The target is the bacterial UDP-4-amino-4,6-dideoxy-N-acetyl-beta-L-altrosamine N-acetyltransferase.

Target sequence: MREKNIRLRPISLNDTNNIVKWRNTDSVKQNLFTRDDITHEDHIKWFNNYVMKGLCSQFIIEIIEPSMDIGTVFIKNIDKKNDKGEFGIFIGEEEARGKGFGKTATKLILDHAFTELNLNRVYLSVFVDNLSGIKSYANAGFEQEGVLRQDYKYGNKYYDVLLMSILRHKWMEMKG

Starting minibinder: SERARRYRRQEREIERFAGELREAFKDADFDLDAFLADAKREVGSDDQDYLDRLTQRLQDAAGNLIGGTR

In silico complex, binder last:
């Protein structure tokens, strides 16, 4: 899948060094509702038991020219009985943030989710104070569903979590 | 009703298996397909809806281990 100087490439074990590096970066960890570091072994075990079993669709976000891997985007917790899945994204390379690559990757994974995965609903969770993330998701067609009050705790602080989703019919109306 | 009580019992069993999966995943030799097969054998049910819910919930539990927590 490609659009404007980026493409989505299926994740492989060759990406393990980058995944571990990115996921252990503080700015990325804050977006994934986890603070624990992972090891190469943790990722490989998870990859073999989850990704390789087809339980999610995970891609590397790649700048085409010059060639550079910058992050990952995925649909996880795919539920084929209810035709839904959970969207996630992180841009691991700081220099690649704020340049529209995340927005383009989001568009590409939604196309994948509603066509190849044949889903009806794609959802996400985001901290209420992540205003730029919320705006980006809204521009991609996600709509707010509600706020889970104080759903996340870190240190002595509680954070509100916003639920957002996009349904297939809205995605169909937006695509041209 | 009896159906509702059976459903709630099944849901409690599923949550128990999800807890066991999170601990078993710490084992270097963890195999999700083997864990699922053992769980289905232990419940010994021919209720396909129950087996489908068990499978989905345990697969989701494995997926939620990204990042090493809950």

Every structure and outcome here is a computed prediction, not a laboratory measurement.

The first mutant, Glu20Ala, brings a predicted gain in affinity over the starting binder. Position 20, in the binder's first helix, makes no lasting contact with either side chain, so contacts do not explain the gain. Alanine may simply favor the helix. This mutant becomes the reference, the best design so far, on which further changes are made.

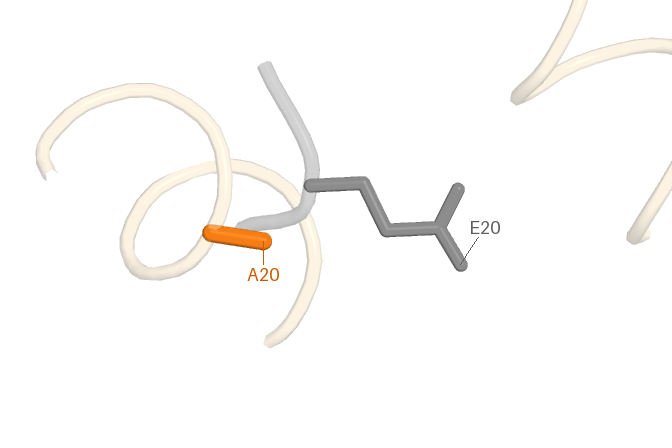
Glu20Ala, with the old side chain gray and the new one orange; target residues, blue in close-ups, are too distant to appear here. These views use one predicted model apiece and draw its polar contacts as dashes; the text goes by what most predictions agree on, which may be fewer bonds.

For Ala28Gly + Asp31Glu + Gln59Asp, predicted affinity falls sharply, and the binder cannot be placed reliably. In the reference, loop residues 28 and 31 only graze the target, while Gln59, in the third helix, rests against the target's Leu55. A charge beside that leucine, or a loop loosened by glycine, could be responsible. The reference stands.

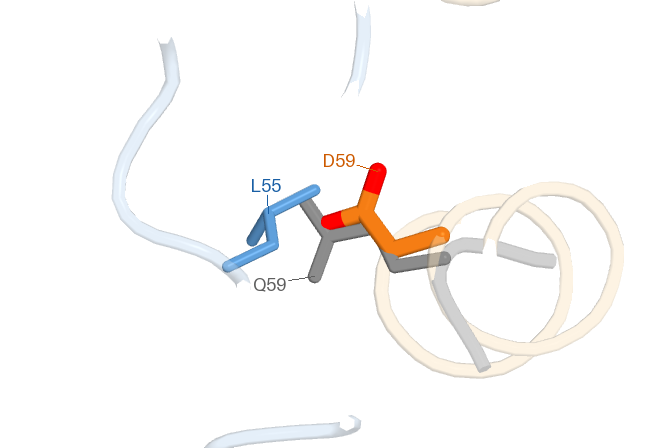
Gln59Asp beside the target's Leu55.

Leu32Phe + Asp33Gln + Leu65Lys produces much weaker predicted binding, with no dependable placement, and is dropped. In the second helix, Leu32 normally lies against the target's Asn49 and hydrogen-bonds to it through the backbone, while Asp33 forms a salt bridge with the target's Lys53. Glutamine lacks the charge for that bridge, but the bulkier residue 32 and the new charge at peripheral position 65 may also matter.

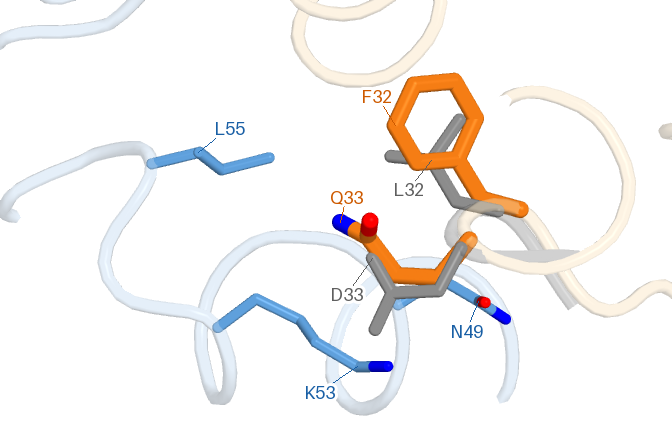
Leu32Phe and Asp33Gln, overlaid on the reference pose, with the target's Asn49, Lys53 and Leu55.

The binder bearing Ala28Val + Phe30Glu + Leu65Tyr is predicted to engage the target far less tightly than the reference, which stays. Its position is uncertain. Ala28 and Leu65 contribute only glancing contacts, whereas the loop residue Phe30 lies against the target's Asn49 and makes a backbone hydrogen bond to it. Trading that ring for a carboxylate is a plausible, though unproven, cause.

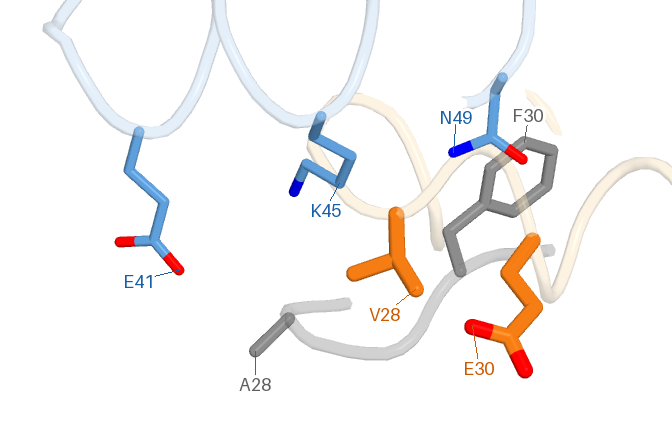
Phe30Glu and Ala28Val, overlaid on the reference pose, with the target's Glu41, Lys45 and Asn49.

In predicted binding, Gln56Met + Gln59Leu + Arg70Met greatly underperforms the reference and is discarded, with no trustworthy pose. The two glutamines of the third helix had touched the target's Asp79 and Leu55. The terminal Arg70 had lain against the target's Phe33, Ser125 and Phe127 and formed a salt bridge with Asp151. Methionine cannot make that bridge, and all three replacements remove side-chain hydrogen bonding.

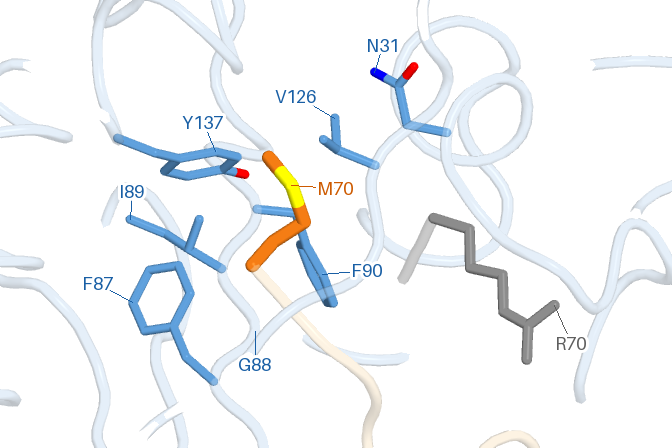
Arg70Met, overlaid on the reference pose, with target residues including Asn31, Phe87, Phe90 and Tyr137.

Arg22Met + Phe25Glu + Ile66Leu gives a large predicted loss of affinity and no reliable complex, so it too is set aside. Arg22 has no regular partner in the reference. Phe25, in the first helix, covers the target's Lys45 and Trp46, and Ile66, in the binder's tail, fits against the target's Ile38, Asp42 and Trp46. Adding charge and altering side-chain shape around the same tryptophan probably disturbs this packing.

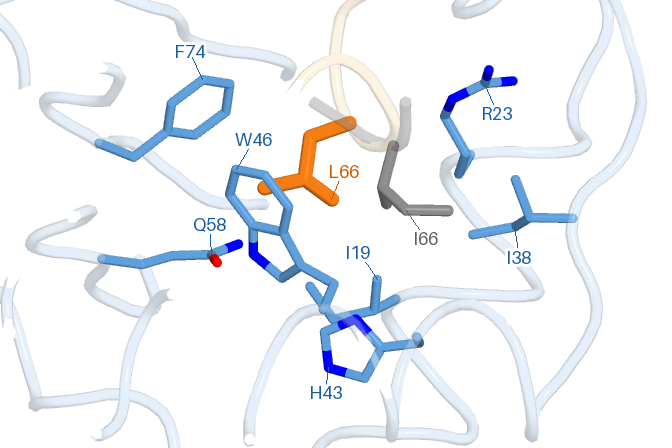
Ile66Leu among target residues including Arg23, Ile38, His43 and Trp46.

With Ala28Pro + Gly67Phe, predicted affinity rises. Pro28 remains marginal, brushing the target's Glu41 and Lys45. Gly67 had only skimmed the surface, but Phe67 now settles against the target's Arg23, Trp46, Phe74 and Phe90. Elsewhere, the binder's Phe25 reaches the target's Asp42, and its Gly68 and Thr69 gain hydrogen bonds to the target's Thr34 and Lys76. Filling an aromatic pocket is an attractive explanation, although proline may also help by stiffening its loop. Both changes enter the reference.

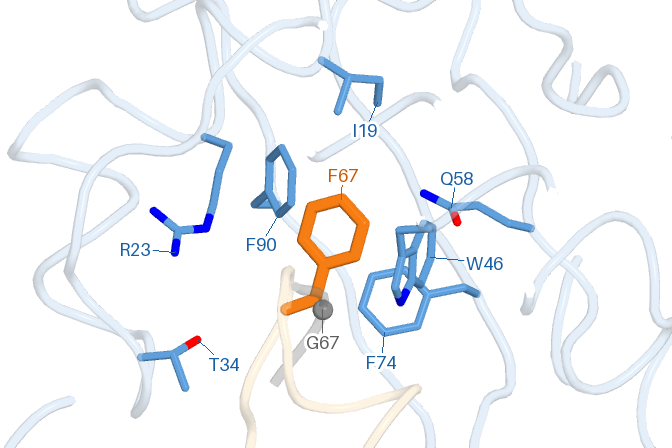
Gly67Phe among target residues including Arg23, Trp46, Phe74 and Phe90.

What Phe25Val + Lys26Glu + Phe30Leu produces is far weaker predicted binding, with the pose unresolved. The rings that covered the target's Asp42, Lys45, Trp46 and Asn49 give way to smaller side chains, and position 26 reverses its charge near the target's Lys45. Hydrophobicity alone may be insufficient here, but the effects cannot be separated. The reference is kept.

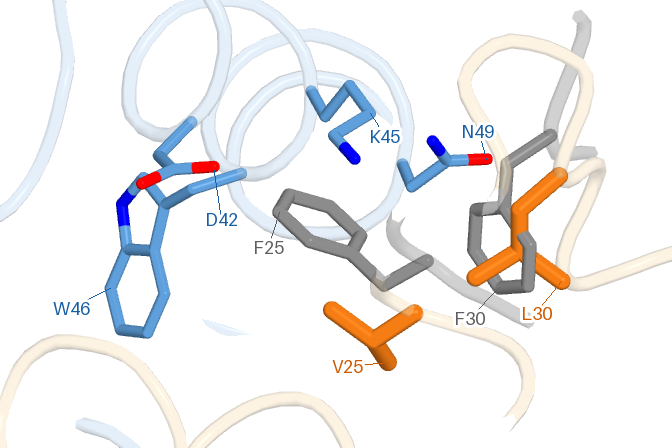
Phe25Val and Phe30Leu with the target's Asp42, Lys45, Trp46 and Asn49.

The binder carrying Phe17Leu + Asp27Asn + Thr69Ser engages the target more tightly in the prediction and becomes the reference. Position 17 stays off the interface, and Asn27 loses the backbone hydrogen bond that Asp27 made to the target's Lys45. Ser69 keeps threonine's hydrogen bond to the target's Glu86 but gives up the one to Lys76. The binder's Gly68 now bonds to that lysine instead of the target's Phe33 and Thr34. These exchanges do not clearly explain the gain.

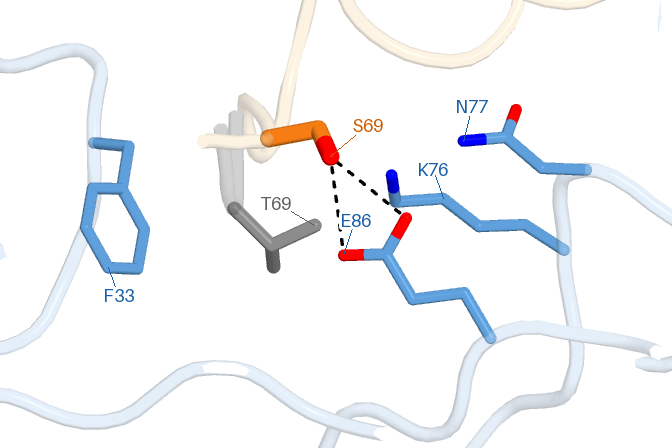
Thr69Ser with the target's Phe33, Lys76, Asn77 and Glu86.

The predicted binding of Leu32Phe + Leu65Ile falls far short of the reference, and neither change is kept. Phe32 preserves the contacts with the target's Asn49 and adds Leu55, while Ile65 stays at the fringe. Farther away, the binder's Phe67 loses touch with the target's Ile19. The larger ring may shift how the binder sits, though the contacts hardly account for so large a drop.

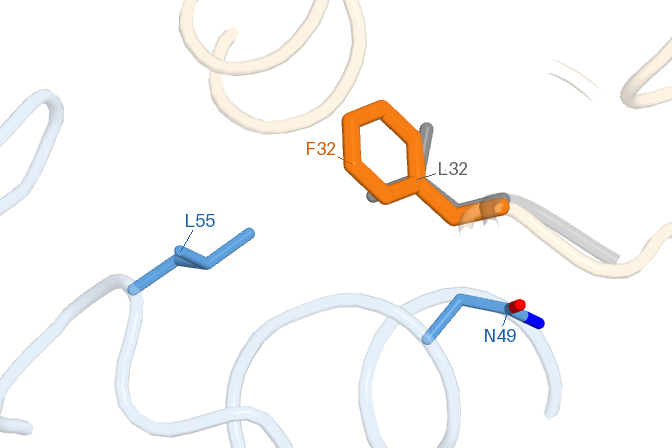
Leu32Phe with the target's Asn49 and Leu55.

Phe25Leu alone brings a large predicted loss of affinity. Leucine keeps the backbone hydrogen bond to the target's Lys45 but loses the ring's packing against Asp42, Lys45 and Trp46. The binder's Ala62 also loses its bond to the target's Trp46, and its Ile66 lets go of the target's Arg23 and Ile38. New contacts with the target's Tyr50 and Lys53 do not compensate. The broad ring appears to seat this whole region, and Phe25 stays.

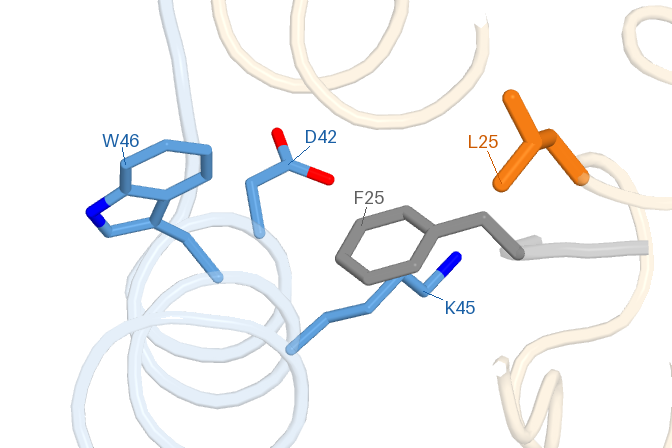
Phe25Leu with the target's Asp42, Lys45 and Trp46.

For Phe67Gln, predicted affinity falls. Glutamine still touches the target's Trp46 and Phe74, and it gains hydrogen bonds to Gln58 and, through its backbone, Lys76. However, it no longer reaches the target's Ile19, Arg23 or Phe90. This single change suggests that filling the largely nonpolar pocket is worth more than hydrogen bonding within it. The reference keeps Phe67.

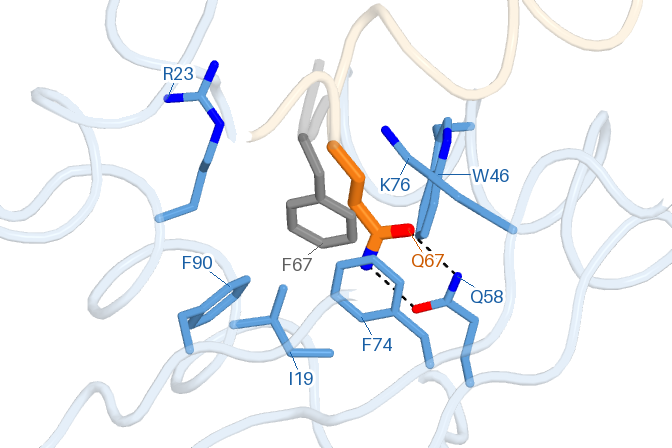
Phe67Gln among target residues including Ile19, Trp46, Gln58, Phe74 and Phe90.

Asn27Ser + Phe67Asn + Ser69Thr yields weaker predicted binding and is not carried forward. Ser27 regains a backbone hydrogen bond to the target's Lys45, and Thr69 bonds to the target's Lys76 in place of Glu86. Like glutamine, Asn67 hydrogen-bonds to the target's Gln58 but leaves Ile19, Arg23 and Phe90 uncovered. That fits a preference for the ring, although the other changes may contribute.

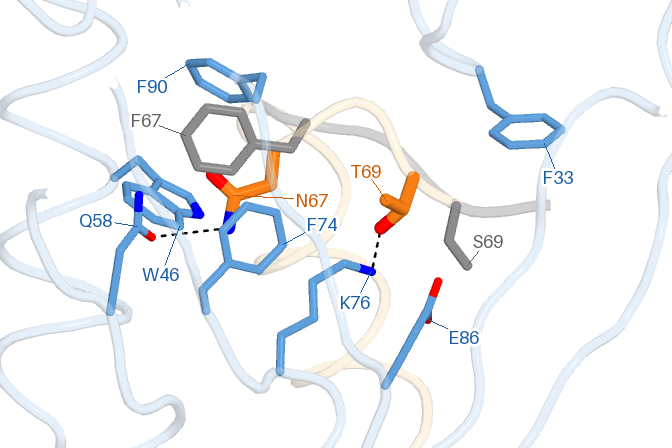
Phe67Asn and Ser69Thr with target residues including Trp46, Gln58, Phe74, Lys76 and Glu86.

The binder with Phe25Tyr + Leu32Glu + Arg70Glu is predicted to hold the target much less tightly, and no convincing pose emerges. Tyrosine adds a hydroxyl to a sensitive ring, and Glu32 puts charge where leucine met the target's Asn49. Arg70 had rested against the target's Ser125, Leu148 and Val161 and paired with Asp151, which would tend to repel glutamate. Any of these could be costly, and the reference is unchanged.

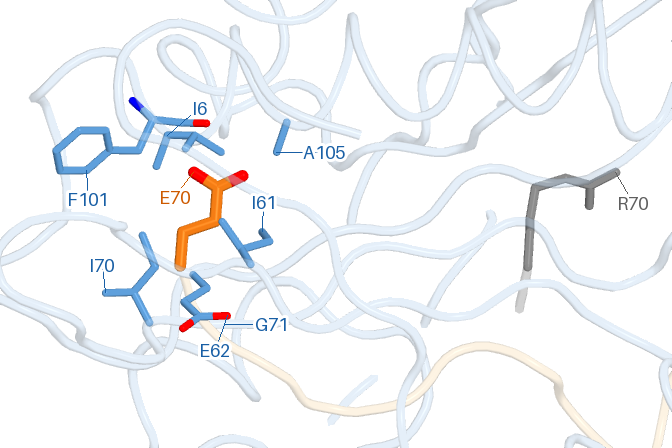
Arg70Glu, overlaid on the reference pose, with target residues including Ile61, Glu62, Ile70 and Phe101.

In the prediction, Asp31Asn + Leu65Phe binds less well than the reference and is dropped. Residue 31 grazes the target's Asn49 before and after, while residue 65 trades a faint contact with the target's Trp46 for one with Thr34. Such small differences leave the loss unexplained.

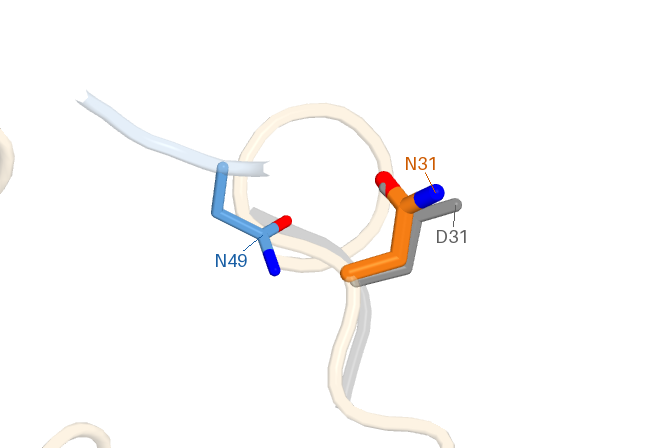
Asp31Asn beside the target's Asn49.

Ala61Val + Ala62Val + Leu65Ile, all in the third helix, gives a predicted gain in affinity and becomes the reference. Val61 has no lasting target contact, and Ile65 just brushes the target's Thr34. Ala62 offered a backbone hydrogen bond to the target's Trp46, whereas Val62 sits against Tyr50. This nonpolar contact may help, but it is not tested alone. Since Ile65 is tolerated here, Leu32Phe becomes the likelier cause of the earlier loss in which the two were paired.

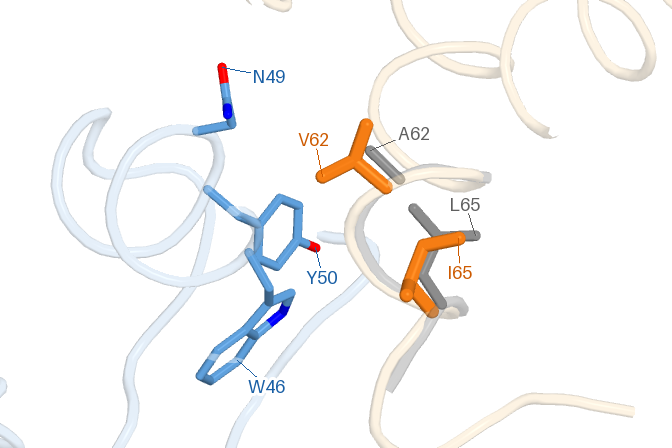
Ala62Val and Leu65Ile with the target's Trp46, Asn49 and Tyr50.

This last reference is the best design overall, with a confidently modelled interface and far better predicted binding than the start. It carries Phe17Leu + Glu20Ala + Asp27Asn + Ala28Pro + Ala61Val + Ala62Val + Leu65Ile + Thr69Ser + Gly67Phe.

Final minibinder: SERARRYRRQEREIERLAGALREAFKNPDFDLDAFLADAKREVGSDDQDYLDRLTQRLQDVVGNIIFGSR

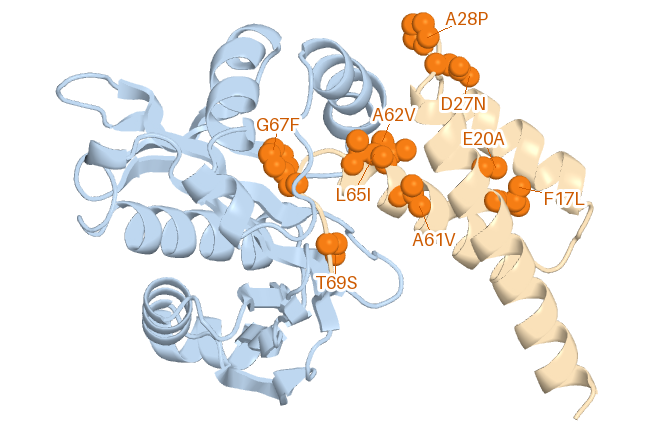
The final complex, with the target pale blue, the binder pale orange and side chains that differ from the start as orange spheres.

For this target, the predictions favor nonpolar cover around its Trp46. The clearest evidence is for phenylalanine at binder position 25, over the target's Lys45 and Trp46, and at position 67, among its Ile19, Trp46, Phe74 and Phe90. The binder's Ile66 adds to that cover, its Phe30 and Leu32 meet the target's Asn49, and its Val62 meets Tyr50, though these are only changed in combinations.

Around this core, the favored design pairs the binder's Asp33, Asp49 and Arg70 with the target's Lys53, Lys81 and Asp151, respectively. The binder's Asn64 and Ser69 supply hydrogen bonds to the target's Lys76, Asn77 and Glu86. These polar contacts are sensible to preserve, although none is tested alone.

The predictions disfavor a smaller side chain at binder position 25 and a polar amide at 67. More tentatively, they argue against extra bulk at 32, negative charge at 25, 30 or 32, and loss of the arginine at 70. New hydrogen bonds do not appear to make up for lost aromatic packing.